The target is a DsrE family protein from Pseudomonadota.

Target sequence: MGTAKTLVVLGRHDHTEAMRVAAGLTIFGHAVRLILMGGPVADTPENAVQAESLELADVEPETTVPDQGLPYLDTAALAAALATAEAVISL

Starting nanobody, numbered sequentially along the chain: QVQLQESGGGLEQPGGSLRLSCATSGVSFDINAIGWYRQAPGKQRELVATFISGEPPDYADFVEGRFTISRDNAKNTVYLQMNGLRPEDTAVYYCHALIKREGTVIARNYWGQGTQVTVSS

Predicted structure:
């Protein structure tokens, strides 16, 4: 296994896909931050499946929405995470 | 090819004003973030002001209401209006953008070459 890269998966429009991709990249050995923005994650069966995949991959999502029971990123923290990432997958 | 071009830097007196511009070119694109960073000699680069798509503009605490970021989407240009300049604002100011090209999910970071702002009595 070569040097792991820090990747950001940014869920702007498609939270379901962002969660799925983040779990998959982590299983492949990448260091992944999953950041969900644009609103709370909808309570759907599809999102519940992806939340389980994230738990299995040991990925804790971060959010720009306060009071969601997840680590919160204010705008400055979000900007820093994006500007210093080795790559950003924007979904 | 994406290019960011800063302009508007220069020498100013304390209390003076400058307006920085950053023109983006070469993109067919979704700008995920765009803004301004600065780096003074011997210091690390630090955020000044940013637009992140879907969020209101945000400013570093040291700005203290003196600077305003704005955009002109028709010209693909972002501005930093700097009022009440202080000697500690002396730095190279860099435009930054996180840009996703059409047809991809990958967004990439782009940096301008920087424009010098010097504030001295």
């Amino acid at each position: 296994m070569g040097t792991a890269k820090t990747l950001v998966v940014l869920g702007r429009h498609d939270h379901t896909e962002a969660m799925r991709v983040a779990a998959g990249l982590t299983i492949f050995g990448h260091a992944v931050r999953l950041i969900l923005m644009g609103g709370p994650v909808a309570d759907t069966p599809e999102n519940a499946v992806q939340a389980e995949s994230l738990e299995l991959a040991d990925v804790e999502p971060e959010t720009t929405v306060p009071d969601q029971g997840l680590p919160y990123l204010d705008t400055a923290a979000l900007a820093a995470a994006l500007a210093t990432a080795e790559a950003v997958i924007s979904l | 090819q994406v290019q960011l071009q800063e302009s508007g830097g220069g020498l100013e007196q304390p209390g003076g004003s400058l307006r920085l511009s950053c023109a983006t070119s070469g993109v067919s694109f979704d700008i995920n973030a765009i803004g301004w960073y600065r780096q003074a000699p011997g210091k690390q680069r630090e955020l000044v002001a940013t637009f992140i798509s879907g969020e209101p503009p945000d400013y570093a605490d040291f700005v203290e209401g003196r600077f305003t970021i704005s955009r002109d989407n028709a010209k693909n240009t972002v501005y930093l209006q700097m009022n009440g300049l202080r000697p500690e604002d002396t730095a190279v100011y860099y435009c930054h953008a996180l840009i996703k090209r059409e047809g991809t999910v990958i967004a990439r970071n782009y940096w301008g070459q920087g424009t010098q702002v010097t504030v001295s009595s």

All structures and outcomes here are computed predictions that have not been tested in the lab.

## Round 1: I52→W

In the binder's CDR2, I52 rests against L78 and A79 on a target helix. What happens if it becomes a much larger tryptophan?

Result: Predicted binding is weaker, and the starting design remains the running best. W52 touches target L78 and L82, while the binder's Y37 and L47 pick up A79. Binder L98 loses target L82, A107 loses its side-chain contact with target V88, and D30 loses its salt bridge to target R12. The bulky ring probably shifts the fit of its neighbors.

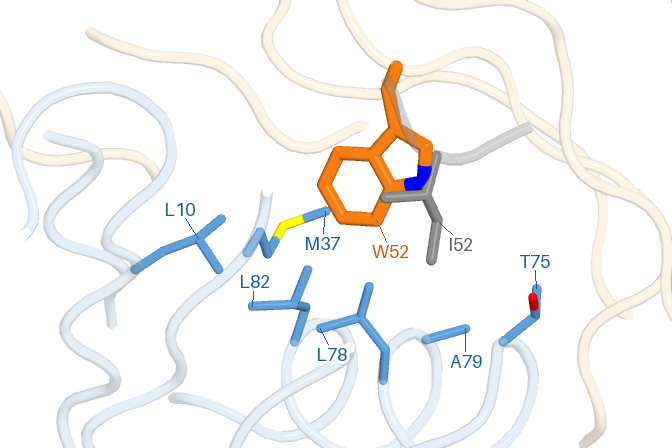
I52→W near target L78, A79 and L82, with the old side chain gray, the new one orange and target residues blue. Here and below, any dashes link polar atoms that lie close in one sampled model; only those that persist from model to model count as bonds in the text.

## Round 2: I106→Y

CDR3 residue I106 only grazes V88 and I89 on a target strand. How does tyrosine fare here?

Result: The mutation weakens predicted binding and is dropped. Y106 lies against target L7, A87 and I89, and binder R108 and N109 gain hydrogen bonds to the target backbone. However, binder D30 and N32 both lose hold of target R12, so the local gains may come at a cost elsewhere.

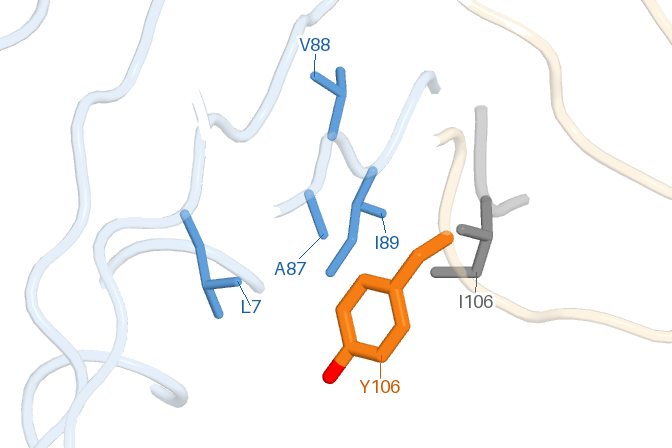
I106→Y beside target L7, A87, V88 and I89.

## Round 3: D30→S, E55→R and A107→L

Binder D30, in CDR1, forms a salt bridge with target R12. E55, in CDR2, lies against target M37, and A107, in CDR3, touches target V88 and shares a backbone hydrogen bond with it. What if all three change together?

Result: Predicted binding is far weaker, so none is kept. S30 has no lasting contact, R55 stays on M37, and L107 keeps its backbone bond while touching V88 and target S90. Binder N32 and S53 lose hydrogen bonds to S90 and R12, respectively. This round cannot tell us which mutation is responsible.

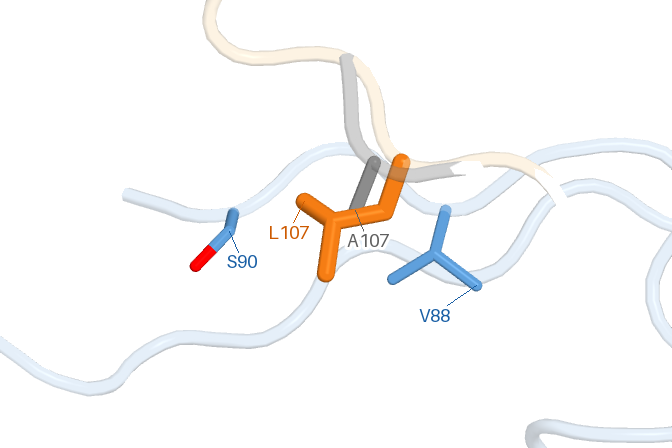
A107→L next to target V88 and S90.

## Round 4: V105→Q

CDR3 residue V105 contacts target I89 and L91, and its backbone hydrogen-bonds to that of target S90. What does a polar glutamine do in its place?

Result: Predicted binding is about the same, and V105 stays. Q105 retains the backbone bond and the L91 contact, but not I89. The backbone pairing may matter more here than the side chain.

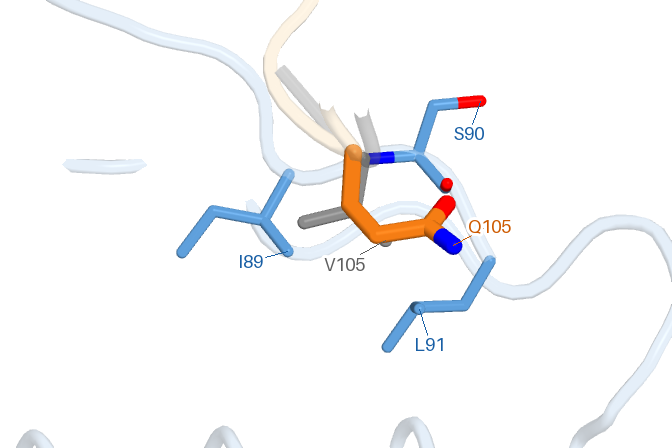
V105→Q alongside target I89, S90 and L91.

## Round 5: E55→L

Binder E55 holds a negative charge against target M37. How does leucine alone compare?

Result: Predicted binding is stronger, and this design becomes the running best. L55 still touches M37. Binder I52 gains target T75, while K100 loses a hydrogen bond to the backbone of target S90. Methionine is largely nonpolar, so leucine is probably a better partner than a carboxylate that prefers to stay in water.

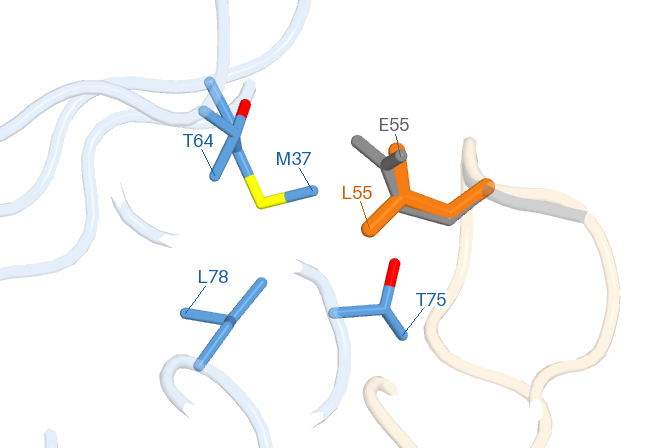
E55→L among target M37, T64, T75 and L78.

## Round 6: D58→Y

Also in CDR2, D58 touches T75 on the target helix. What comes of trading this small acid for tyrosine?

Result: The mutation strengthens predicted binding and joins L55 in the running best. Y58 covers both T75 and target A76. Binder I52 gives up T75, and K100 regains its bond to target S90. A flat ring likely covers this stretch of helix better than a short, charged side chain.

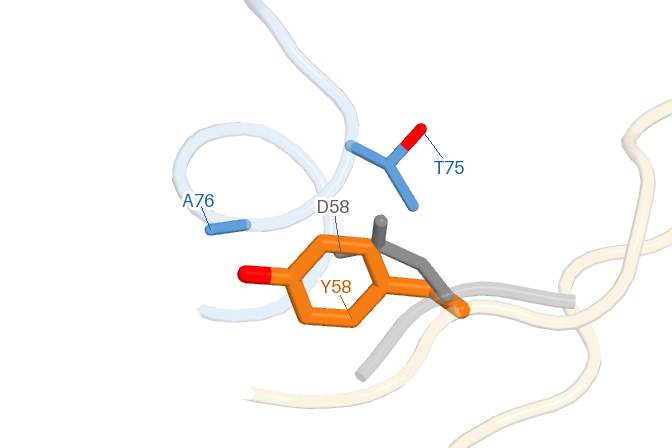
D58→Y against target T75 and A76.

## Round 7: A33→V

A33, in CDR1, makes no consistent contact with the target. Does a somewhat larger valine change anything?

Result: There is little change in predicted binding, so the running best keeps A33. V33 just brushes target L82, probably too lightly to matter, and binder K100 loses its bond to target S90.

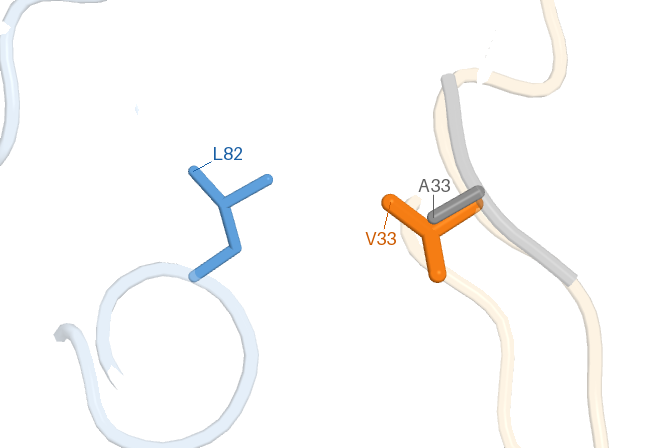
A33→V near target L82.

## Round 8: S53→E

CDR2 residue S53 hydrogen-bonds to target R12. What happens when glutamate brings a negative charge to that arginine?

Result: Predicted binding holds level, and S53 stays. E53 forms a salt bridge with R12, but binder D30 loses its own, N32 loses its hydrogen bond to R12, and K100 loses its bond to target S90. The arginine seems to swap partners for no net gain.

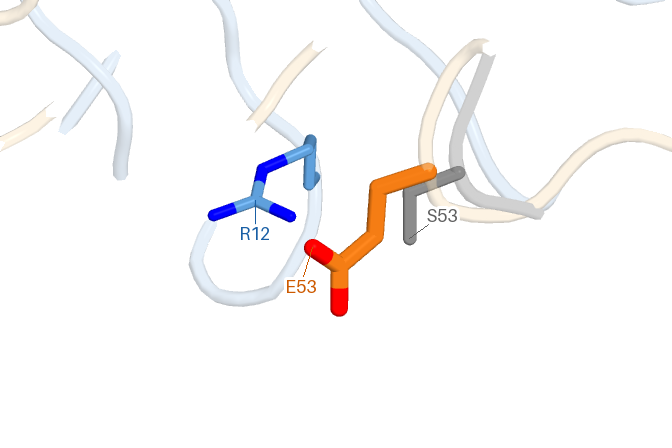
S53→E beside target R12.

## Round 9: D30→T

Binder D30 still has its salt bridge to target R12 in the running best. What is the effect of a neutral threonine?

Result: Predicted binding barely moves, and the mutation is not adopted. T30 has no stable contact, and binder N32 and K100 lose hydrogen bonds to target R12 and S90, respectively. Binder I52 gains target L82, and I106 settles against target I89. The salt bridge may be worth little, as is common where water competes for the charges.

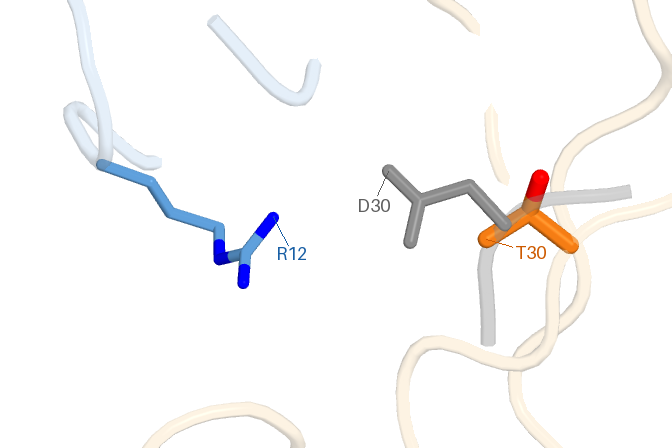
D30→T near target R12.

## Round 10: Y58→H

Binder Y58 spans target T75 and A76. How does the smaller, more polar ring of histidine compare?

Result: The two are about equal in predicted binding, so Y58 remains. H58 touches the same residues, while binder K100 sits near the like-charged target R12. Either ring appears able to cover this patch.

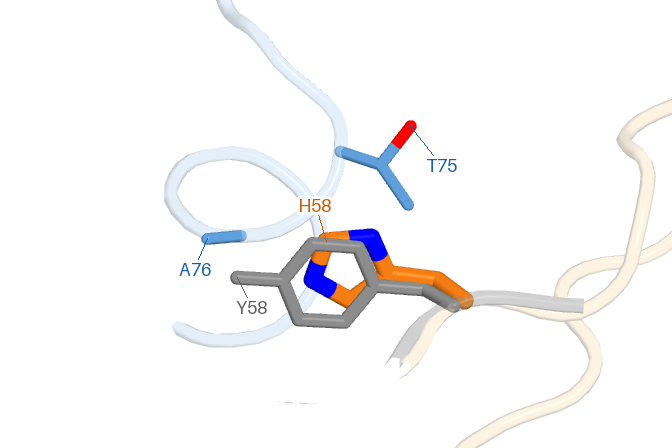
Y58→H against target T75 and A76.

## Round 11: D30→L

What if binder D30, the salt-bridge partner of target R12, becomes a nonpolar leucine?

Result: Predicted binding is essentially unchanged, and D30 stays. L30 finds no regular partner, and binder N32 loses its hydrogen bond to R12. As with threonine, removing the charge appears to cost little.

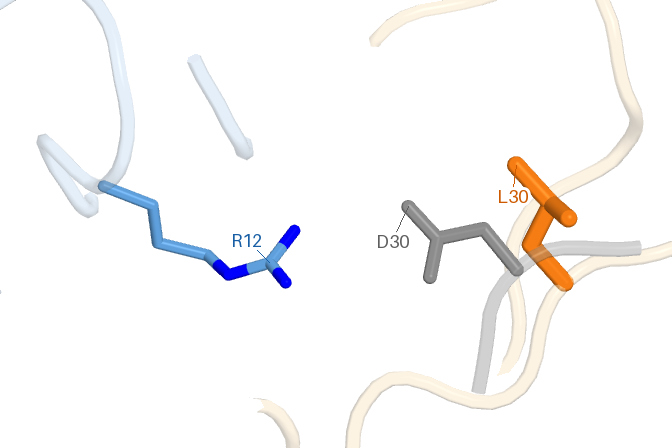
D30→L near target R12.

## Round 12: N109→M

CDR3 residue N109 touches target A83 and hydrogen-bonds to the backbone of target L82 and A83, near the end of a helix. How does methionine do here?

Result: Predicted binding drops sharply, and N109 is retained. M109 still touches A83, and binder L55 gains target T75, but the hydrogen bonds are gone. A helix end exposes backbone carbonyls, which asparagine's amide can satisfy and methionine cannot. That likely explains the loss.

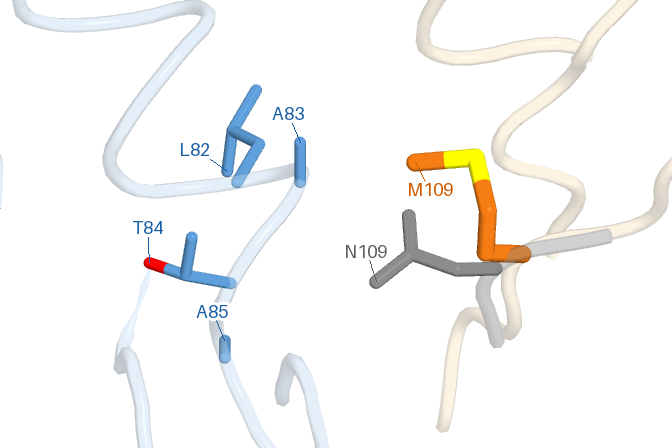
N109→M beside target L82, A83, T84 and A85.

## Round 13: D30→T, N32→L and A33→V

In CDR1, D30 pairs with target R12, N32 lies against R12 and hydrogen-bonds to it and to target S90, and A33 has no firm contact. What happens when all three are replaced?

Result: Predicted binding is stronger, and all three mutations enter the running best. T30 makes no lasting contact, L32 only skims R12 and S90, and V33 grazes target L82. Binder K100 loses its bond to S90. These contacts do not explain the gain. D30→T and A33→V each made little difference alone, but N32→L was not tried alone, so the cause could be the leucine or the combination.

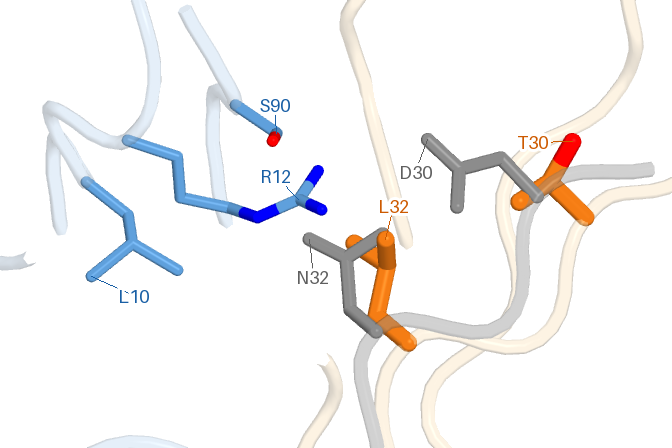
N32→L and D30→T near target L10, R12 and S90.

## Round 14: V33→M

Binder V33 is now in faint contact with target L82. What does a longer methionine do?

Result: Predicted binding stays about where it was, and V33 is kept. M33 reaches target A79 and L82, yet the added contact brings no clear benefit, perhaps because ordering a flexible side chain has its own cost.

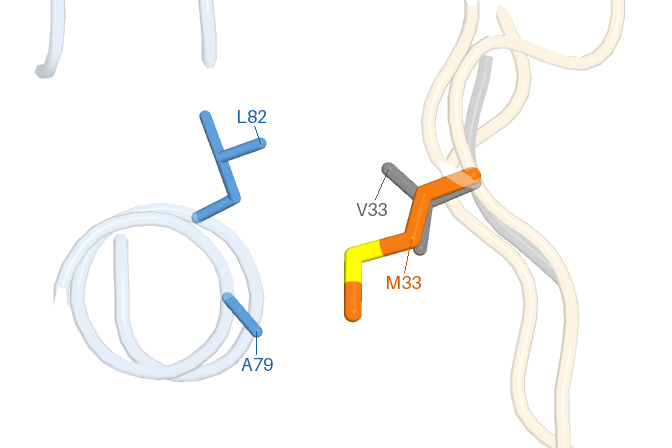
V33→M beside target A79 and L82.

## Round 15: L98→W

CDR3 residue L98 sits against L82 on the target's helix and V88 on its strand. How does tryptophan fare between them?

Result: Predicted binding is much weaker, so L98 stays. W98 leaves L82 and contacts target A85, A87 and V88. Binder H96 loses target A83, and N109 loses its bonds to the L82 and A83 backbone. New contacts from binder L32 and L55 do not compensate. The ring probably pushes CDR3 off the helix end, breaking the same bonds lost in round 12.

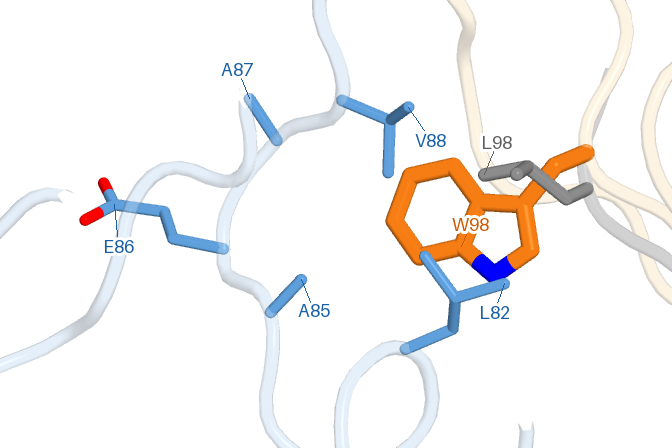
L98→W among target L82, A85, E86, A87 and V88.

## Round 16: A107→V

Binder A107 shares a backbone hydrogen bond with target V88. What follows from enlarging it to valine?

Result: Predicted binding falls steeply, and A107 remains. V107 keeps the backbone bond and adds side-chain contact with V88, so the contacts offer no explanation. Space may be tight where the backbones pair. That would also fit round 3, although leucine arrived there with other mutations.

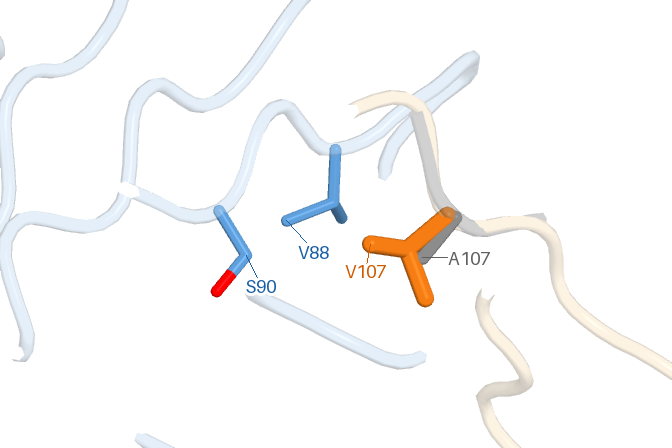
A107→V next to target V88 and S90.

## Round 17: V105→Y

Binder V105 touches target I89 and L91 and pairs with the backbone of target S90. What about an aromatic tyrosine here?

Result: Predicted binding is much the same, and V105 is kept. Like glutamine, Y105 preserves the backbone bond and the L91 contact while losing I89, which again suggests a tolerant position.

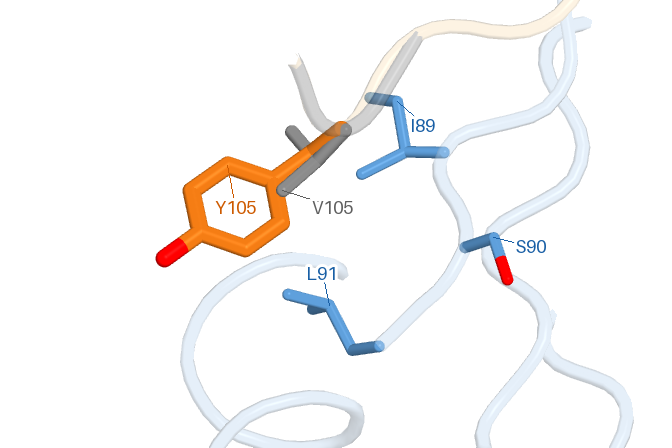
V105→Y alongside target I89, S90 and L91.

## The overall best design

The best design comes from round 13 and carries D30→T, N32→L, A33→V, E55→L and D58→Y. Its predicted binding is far stronger than that of the starting nanobody, and its interface is modelled with confidence.

Final sequence: QVQLQESGGGLEQPGGSLRLSCATSGVSFTILVIGWYRQAPGKQRELVATFISGLPPYYADFVEGRFTISRDNAKNTVYLQMNGLRPEDTAVYYCHALIKREGTVIARNYWGQGTQVTVSS

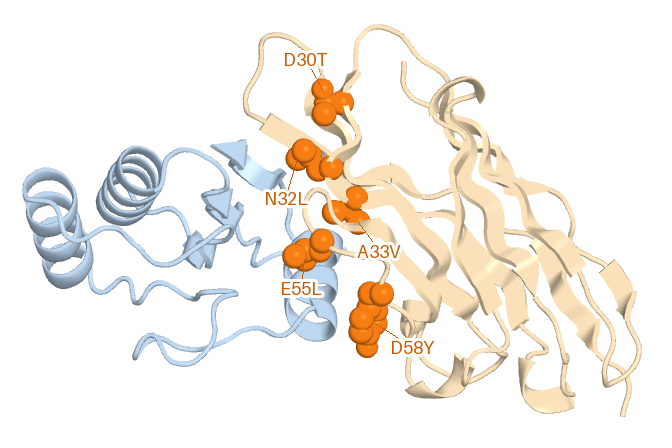
The final complex, with the target pale blue, the binder pale orange and side chains that differ from the start as orange spheres.

## What this target wants from a binder

The predictions favor a CDR3 that pairs with the target's strand, using the backbones of binder V105 and A107 to bond with target S90 and V88. Position 105 accepts varied side chains, while 107 does best as alanine. Binder L98 bridges target L82 and V88, H96 touches target A83, and N109 supplies an amide for the target backbone at L82, A83 and A85.

In CDR2, the predictions favor isoleucine at 52 against target L78 and A79, leucine at 55 against target M37, and a tyrosine or histidine ring at 58 over target T75 and A76. Binder S53 hydrogen-bonds to target R12, but a salt bridge to that arginine appears optional. CDR1 does better with T30, L32 and V33 together, for reasons that remain unclear.

The changes to avoid, by these predictions, are tryptophan at binder positions 52 or 98, tyrosine at 106, extra bulk at 107 and loss of the amide at 109. Added contact is not enough on its own, especially when it disturbs interactions that are already in place.